The target was a Zn-ribbon domain-containing OB-fold protein.

Target sequence: MPEEKEITVQNYLDYINNKKLMGSKCKKCGTFDVPPRKLCIKCNSTDMEWVEMSGKGKIAAFSCIGVGTSFMVNKGYSMKKPYCFSVIELNEGPMISGQLVGVDETKPDDIKINTPVQVTFLETELQGGEIRVDLGFEPV

Starting minibinder sequence: GYYFRAVANDKRFLLIFEDGTLTAYILEDGEYRRVRKSDISKEEYDILAELARAHGFDAPIKLEDDQ

Predicted structure:
């Protein structure tokens, strides 16, 4: 199945829409990449194959846009819906970002670097009934 | 402008997007100051840039020169 399709951005996004997190693996040196690449960043080989990533990793970094600290209010910052994003170091090595869910977005000081996480596919129903799938990560 | 907090390793940052420029501040001794190039590794820079992009801010992060 993975070797049947060309490595392209559209095919990568199609996999996400089917709730699969796919990357590339270099057949020469074993380097993983996500999003997948046609050319290995480590050894420049073009001998790349699709691989399904585990979706497991740990929080390498995160950021949250919160409502109204006095600092942000004093700088004229407008209210935004609270949400967090994370950079995840996947077990396979690559870094990937996605929305950080399953945490209290109003208490960013409680979020810890290196917390184990698993990919979760976030569905949003668009006007017209179409479903958009985005990457999220949640603590295990 | 837009603001967000970011944490990478044990370092706490404030990023400000204003006039198409993304400026980074680091929390040190209870106060924010501009991030200098020597304050962060390339990996840390790339992490902050990825977090900014995830929040919709696709701009290079402006750092101070070390002097």

All structures and changes in binding described here were computed, not measured in the lab.

The first mutant put glutamate in place of the binder's Tyr2 and arginine in place of Leu51, and its computed binding was weaker. Tyr2, on the first strand, had made no steady contact, but Leu51, on the helix, had nestled against target Ala61, Phe62, Ser63, Phe85, Ser86 and Val87. The mutant could not be placed reliably on the target. Burying a charge in this largely nonpolar patch was the likelier cause, although the mutations were not separated.

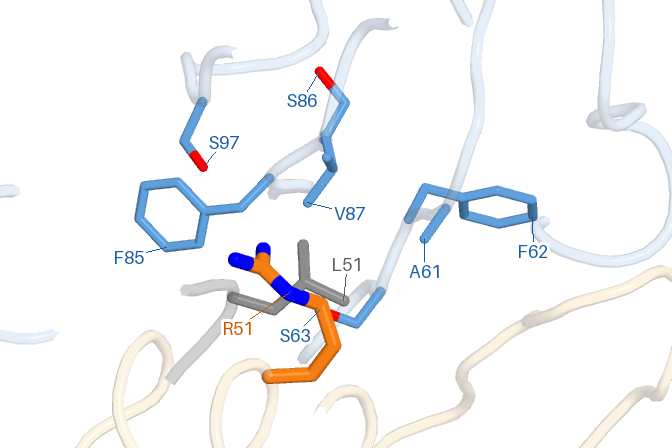
Arginine in place of binder Leu51 near target Ala61, Phe62, Phe85 and Val87, with the old side chain gray, the new one orange and target residues blue. These views use one predicted model apiece and draw its polar contacts as dashes; the text counts only contacts that most of the models share.

Glutamate in place of the binder's Ala54 spared predicted affinity. Both side chains rested against target Phe85, so this helix position apparently had room for a longer residue, perhaps with its charge facing water. The starting design was retained.

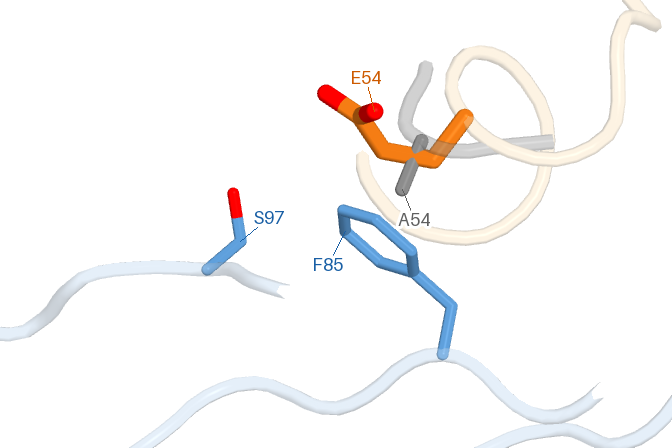
Glutamate in place of binder Ala54, beside target Phe85 and Ser97.

Modelled binding was essentially unchanged with aspartate in place of Phe4 and isoleucine in place of Ala8, both on the binder's first strand. Phe4's packing against target Ser63 and Ile65 gave way to a hydrogen bond with Ser63, while Ile8 reached target Ala61 more fully than alanine had. Binder Tyr2 also met target Ile65, and binder His55 hydrogen-bonded to target Tyr83. Gains and losses may have cancelled, and neither mutation was kept.

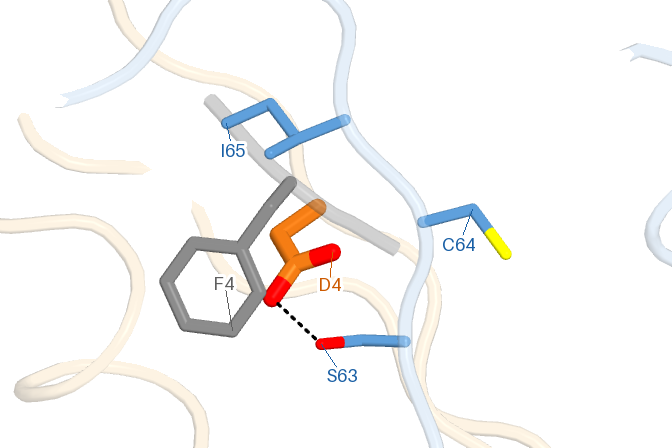
Aspartate in place of binder Phe4, with target Ser63, Cys64 and Ile65.

The model estimated that phenylalanine in place of the binder's Tyr2, together with valine in place of Leu51, diminished binding. No trustworthy arrangement of the complex emerged. Valine is hydrophobic but shorter than leucine and less suited to a helix, so it may have failed to fill the patch between target Phe62 and Phe85. An effect of position 2 could not be excluded.

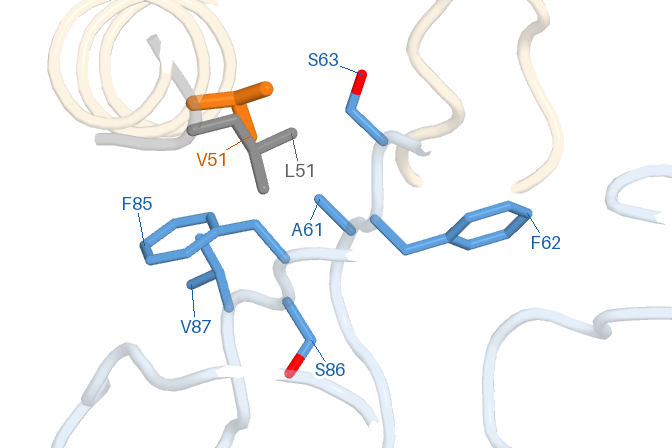
Valine in place of binder Leu51, facing target Ala61, Phe62, Phe85 and Val87.

With leucine in place of the binder's Arg5 and arginine in place of Glu50, the target was predicted to be engaged about as well as by the starting design, which stayed. Position 5 kept its hydrogen bond to target Cys64, a backbone link that needs no particular side chain. On the helix, Arg50 still touched target Val87 but gave up glutamate's packing and hydrogen bond with target Ser97.

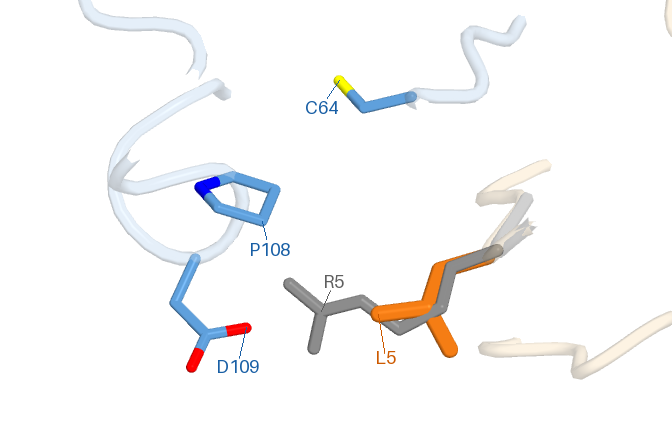
Leucine in place of binder Arg5, near target Cys64, Pro108 and Asp109.

Computed binding was about the same with glycine in place of the binder's Ala6 and lysine in place of Arg12, and neither was adopted. Position 6 only brushed target Phe62 and Ser63 in either form. Lys12, on the second strand, kept the positive charge but lost the salt bridge to target Asp109, suggesting that this bridge was dispensable here.

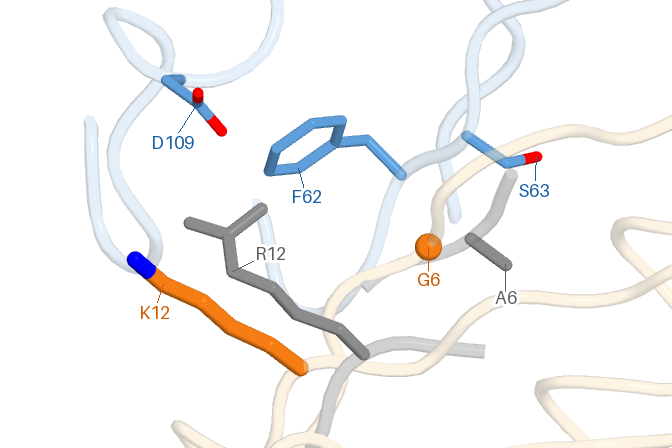
Glycine in place of binder Ala6 and lysine in place of Arg12, with target Phe62, Ser63 and Asp109.

Phenylalanine in place of the binder's Tyr2, threonine in place of Ala6 and asparagine in place of His55 together compromised predicted affinity. The mutant's position on the target was uncertain. Of the original residues, His55 on the helix had done the most, hydrogen-bonding to target Ser63 and lying against Ile65, Tyr83 and Phe85. Asparagine can form hydrogen bonds but lacks the ring, so lost packing was a plausible contributor.

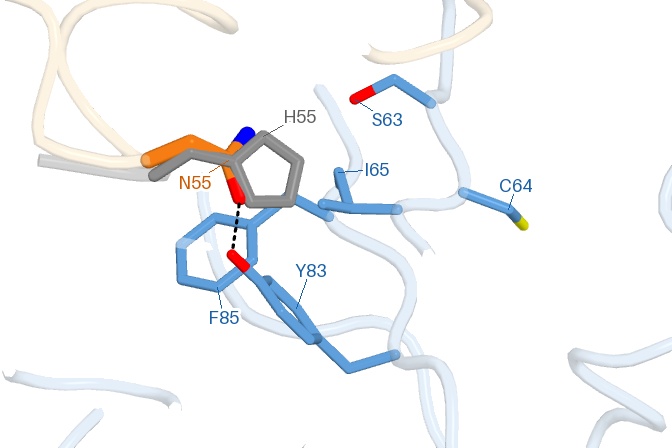
Asparagine in place of binder His55, among target Ser63, Ile65, Tyr83 and Phe85.

Modelled binding was impaired with tyrosine in place of the binder's Phe4, serine in place of Ala6 and serine in place of Val7. No dependable complex was obtained. Val7 had paired its backbone with target Phe62 while its side chain met target Phe62 and Ile113, and Phe4 had covered target Ile65. Three added hydroxyl groups may have made the strand too polar for this surface.

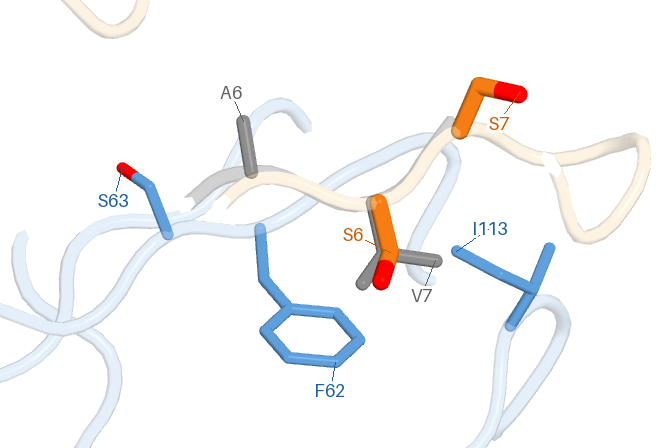
Serines in place of binder Ala6 and Val7, overlaid on the earlier design's pose, with target Phe62, Ser63 and Ile113.

Methionine in place of the binder's Leu14 was estimated to leave binding about where it was. Neither hydrophobic side chain made lasting contact with the target from this second-strand position, and leucine stayed.

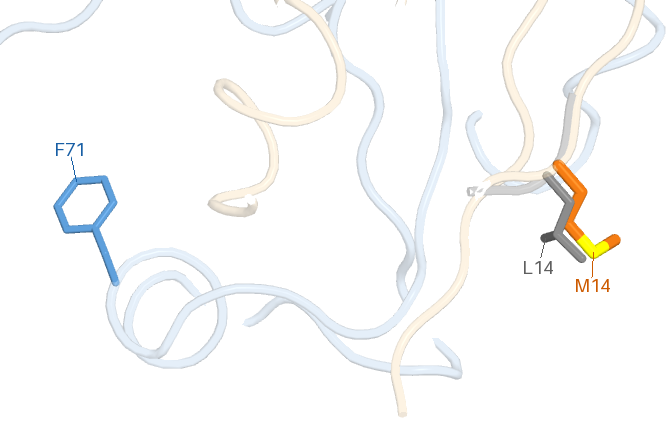
Methionine in place of binder Leu14, with target Phe71.

With glutamine in place of the binder's Ala54, the target was predicted to be engaged better than by the starting design, and this mutant became the best design so far. Glutamine leaned on target Phe85, as alanine and glutamate had, so the contacts did not explain the gain. A neutral amide may have been easier than a carboxylate to shelter beside the ring.

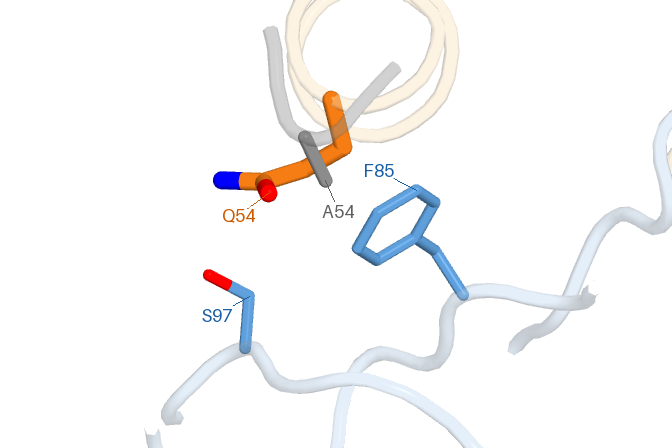
Glutamine in place of binder Ala54, beside target Phe85 and Ser97.

Aspartate in place of the binder's Asn9 and arginine in place of Glu50 gave weaker computed binding than the best design so far. Position 9, in a loop, skimmed target Ala60 before and both Ala60 and Ile113 afterwards. Arg50 kept a hydrogen bond to target Ser97 but shifted its packing to Val87. These small differences offered no clear cause. Since Arg50 had been tolerated earlier, Asp9 or the changed background may have mattered.

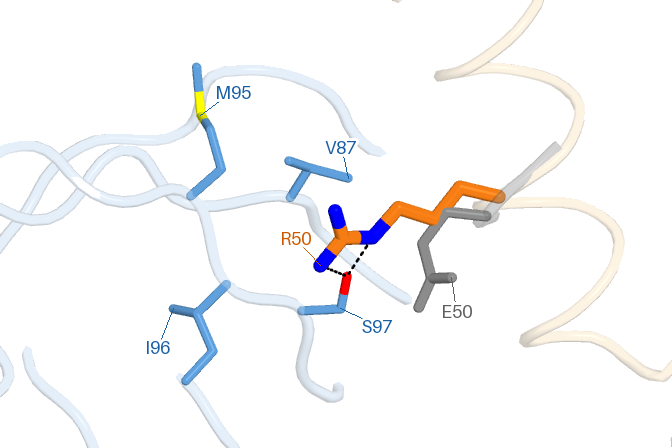
Arginine in place of binder Glu50, near target Val87, Met95, Ile96 and Ser97.

Leucine in place of the binder's Ala8, glycine in place of Gln54 and asparagine in place of Asp66 greatly boosted predicted affinity, and all were carried forward. Leu8 settled onto target Ala61, Gly54 only grazed target Tyr83 and Phe85, and loop position 66 had no steady contact in either form. Elsewhere, binder Tyr3 gained packing with target Gly66, binder Leu51 met target Ala61, and binder His55 gained a backbone hydrogen bond with target Tyr83, while binder Phe4 left target Ser63. Removing the side chain at 54 may have let the helix sit closer as Leu8 added nonpolar contact, but no single mutation could be credited.

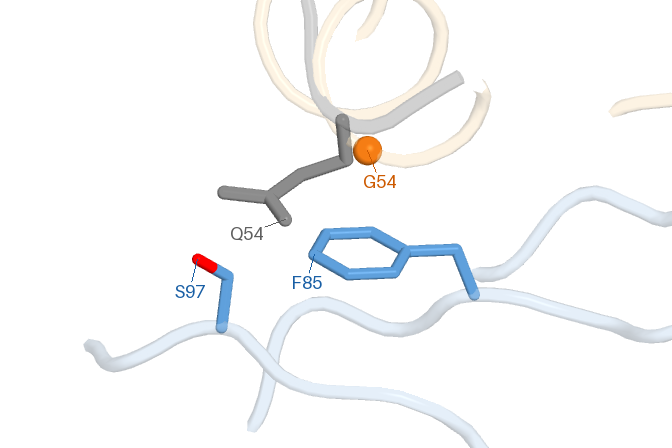
Glycine in place of binder Gln54, beside target Phe85 and Ser97.

Modelled binding was severely impaired with alanine in place of the binder's Tyr2, leucine in place of Val7 and glutamine in place of Glu50. Ala2 scarcely reached target Ile65, which tyrosine had covered in the best design so far. Leu7 preserved valine's contacts, and Gln50 kept target Ser97 while adding Val87. Binder Leu14 gained target Phe71, but binder Tyr3 lost target Gly68, and binder His55 lost its backbone hydrogen bond with target Tyr83. The missing ring or a bulkier residue at 7 may have unsettled the strand.

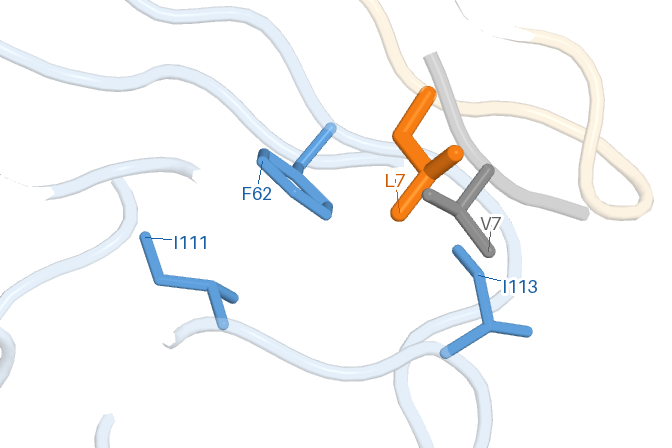
Leucine in place of binder Val7, with target Phe62, Ile111 and Ile113.

Leucines in place of the binder's Tyr3 and Phe4 were estimated to boost binding, and both entered the best design so far. Position 3 kept its backbone hydrogen bond to target Gly66, while its packing moved from target Gly66, Val67 and Gly68 to Met72. Leu4 still lay against target Ile65, and Ile47 on the binder's helix gained target Val87. The flexible aliphatic side chains may have fitted these nonpolar partners better than rigid rings did.

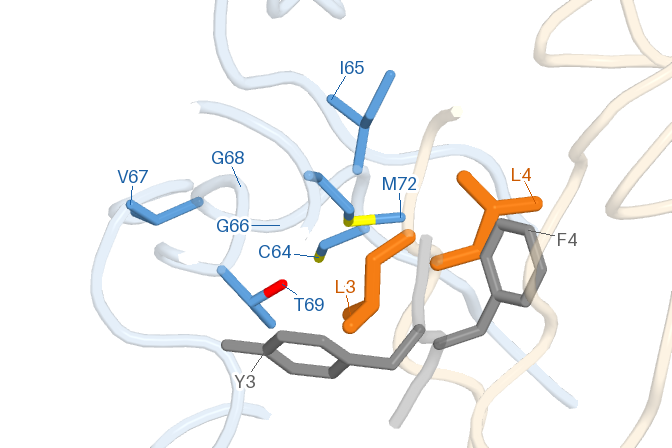
Leucines in place of binder Tyr3 and Phe4, with target Ile65, Gly66, Val67, Gly68 and Met72.

With histidines in place of the binder's Glu18 and Leu51, the target was predicted to be engaged far worse than by the best design so far. The model found no convincing way to seat this mutant. Glu18, on the second strand, had touched and hydrogen-bonded to target Tyr77, while Leu51 had filled the patch around target Phe62 and Phe85. A polar ring probably suited that patch poorly, although losing Glu18 could also have hurt.

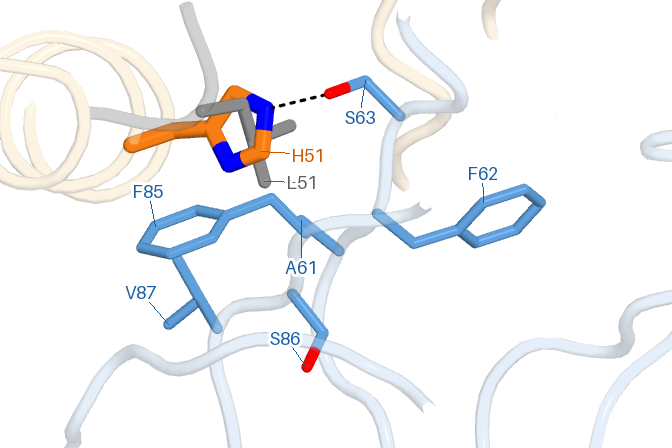
Histidine in place of binder Leu51, facing target Ala61, Phe62, Phe85 and Val87.

Putting phenylalanine back in place of the binder's Leu4 gave weaker computed binding. Both residues contacted target Ile65, but binder Tyr2 lost its packing against target Lys80. This lone mutation showed that the model preferred leucine at position 4 in this background, possibly because the larger ring displaced the start of the strand.

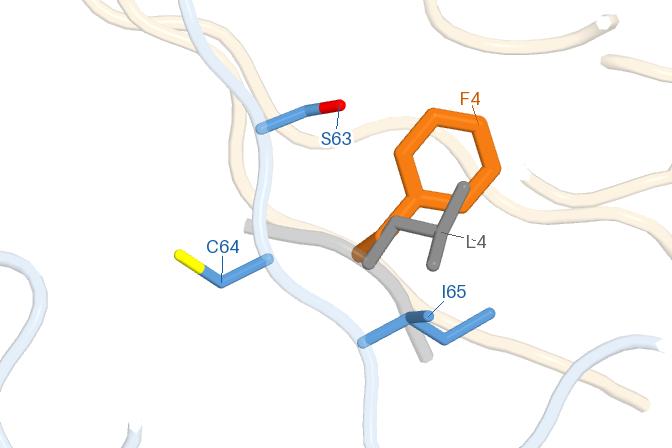
Phenylalanine in place of binder Leu4, with target Ser63, Cys64 and Ile65.

Glutamate in place of the binder's Leu3 and aspartate in place of Gly54 badly compromised predicted affinity. Glu3 lost both the backbone bond to target Gly66 and the packing against Met72, leaving only glancing contacts. Asp54 pressed on target Phe85, and binder Ile47 parted from target Val87. Either carboxylate could have been costly near nonpolar groups, but the lost strand pairing and the earlier tolerance of glutamate at 54 pointed more toward position 3.

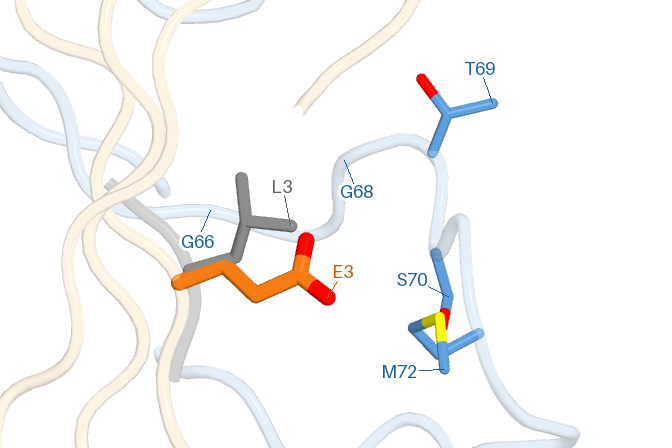
Glutamate in place of binder Leu3, near target Gly66, Thr69, Ser70 and Met72.

Modelled binding was much poorer with tryptophan in place of the binder's Leu4 and isoleucine in place of Val7. Trp4 still met target Ile65, and Ile7 retained target Phe62 and Ile113. However, binder Tyr2 lost target Lys80, and binder Arg5 lost target Pro108. Extra bulk at either site may have shifted the strand at its neighbours' expense.

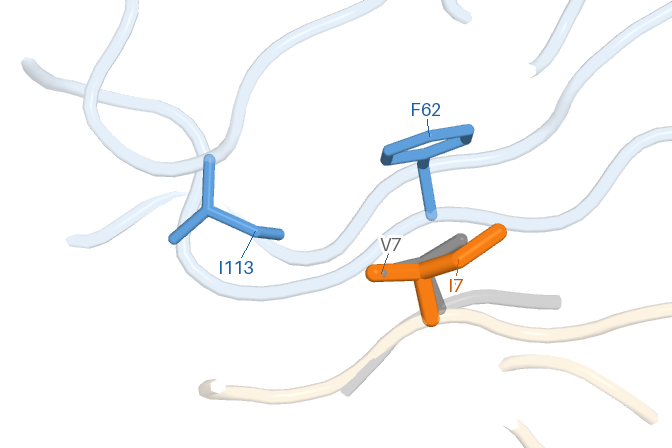
Isoleucine in place of binder Val7, with target Phe62 and Ile113.

Isoleucine in place of the binder's Val7, with prolines in place of Leu8 and Phe57, was estimated to diminish binding sharply. Position 7 lost its backbone bond and packing with target Phe62, position 8 left target Ala61, and loop position 57 left target Ile65. Binder Ala6 and Ile47 also lost target Ser63 and Val87, respectively. Proline lacks an amide hydrogen and restricts the backbone, so Pro8 plausibly distorted the strand, especially as Ile7 had stayed paired in the preceding mutant.

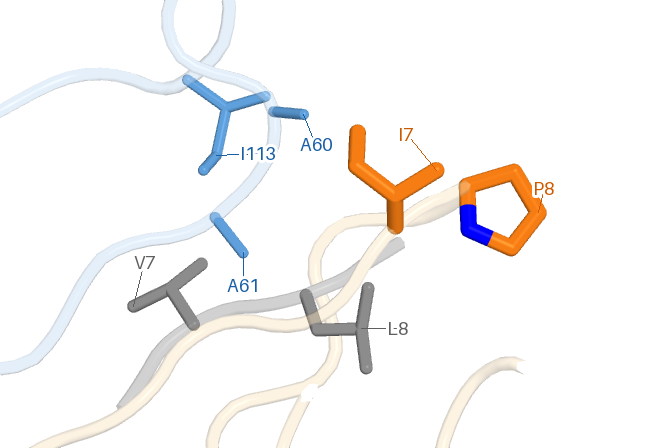
Isoleucine in place of binder Val7 and proline in place of Leu8, with the old binder overlaid on the new pose beside target Ala60, Ala61 and Ile113.

The best design overall was the mutant that introduced Leu3 and Leu4, which also carried Leu8, Gly54 and Asn66. Its predicted binding was far better than that of the starting design, and its interface was modelled with confidence.

Final sequence: GYLLRAVLNDKRFLLIFEDGTLTAYILEDGEYRRVRKSDISKEEYDILAELARGHGFDAPIKLEDNQ

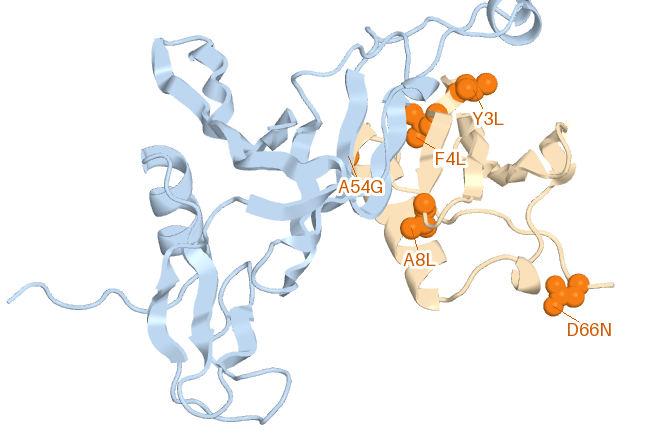
The final complex, with the target pale blue, the binder pale orange and side chains that differ from the start shown as orange spheres.

Taken together, the predictions favored a binder whose first strand paired with the target's backbone, joining binder positions 3, 5 and 7 to target Gly66, Cys64 and Phe62. Along that strand they favored moderately sized hydrophobic side chains: leucine at 3 for target Met72, leucine at 4 for target Ile65, valine at 7 for target Phe62 and Ile113, and leucine at 8 for target Ala61. Of these preferences, only that at position 4 was tested alone. The ring of binder Tyr2 extended the contact over target Ile65 and Lys80.

On the binder's helix, the favored design kept Leu51 in the nonpolar patch around target Phe62, Phe85 and Val87, with His55 supplying both ring packing and hydrogen bonds to target Ser63 and Tyr83. Position 54 accepted several residues, with glutamine helping alone and glycine belonging to the best combination. Binder Glu18 and Glu50 added hydrogen bonds to target Tyr77 and Ser97, while binder Arg5 and Arg12 formed salt bridges with target Asp109, although each arginine had seemed replaceable early on.

The predictions argued against replacing the binder's Leu51, His55 or Val7, even conservatively, and against a charge at position 3, a large ring at 4 or proline within the pairing strand. Most of those warnings came from combined mutations, so they applied more firmly to the combinations than to any one residue.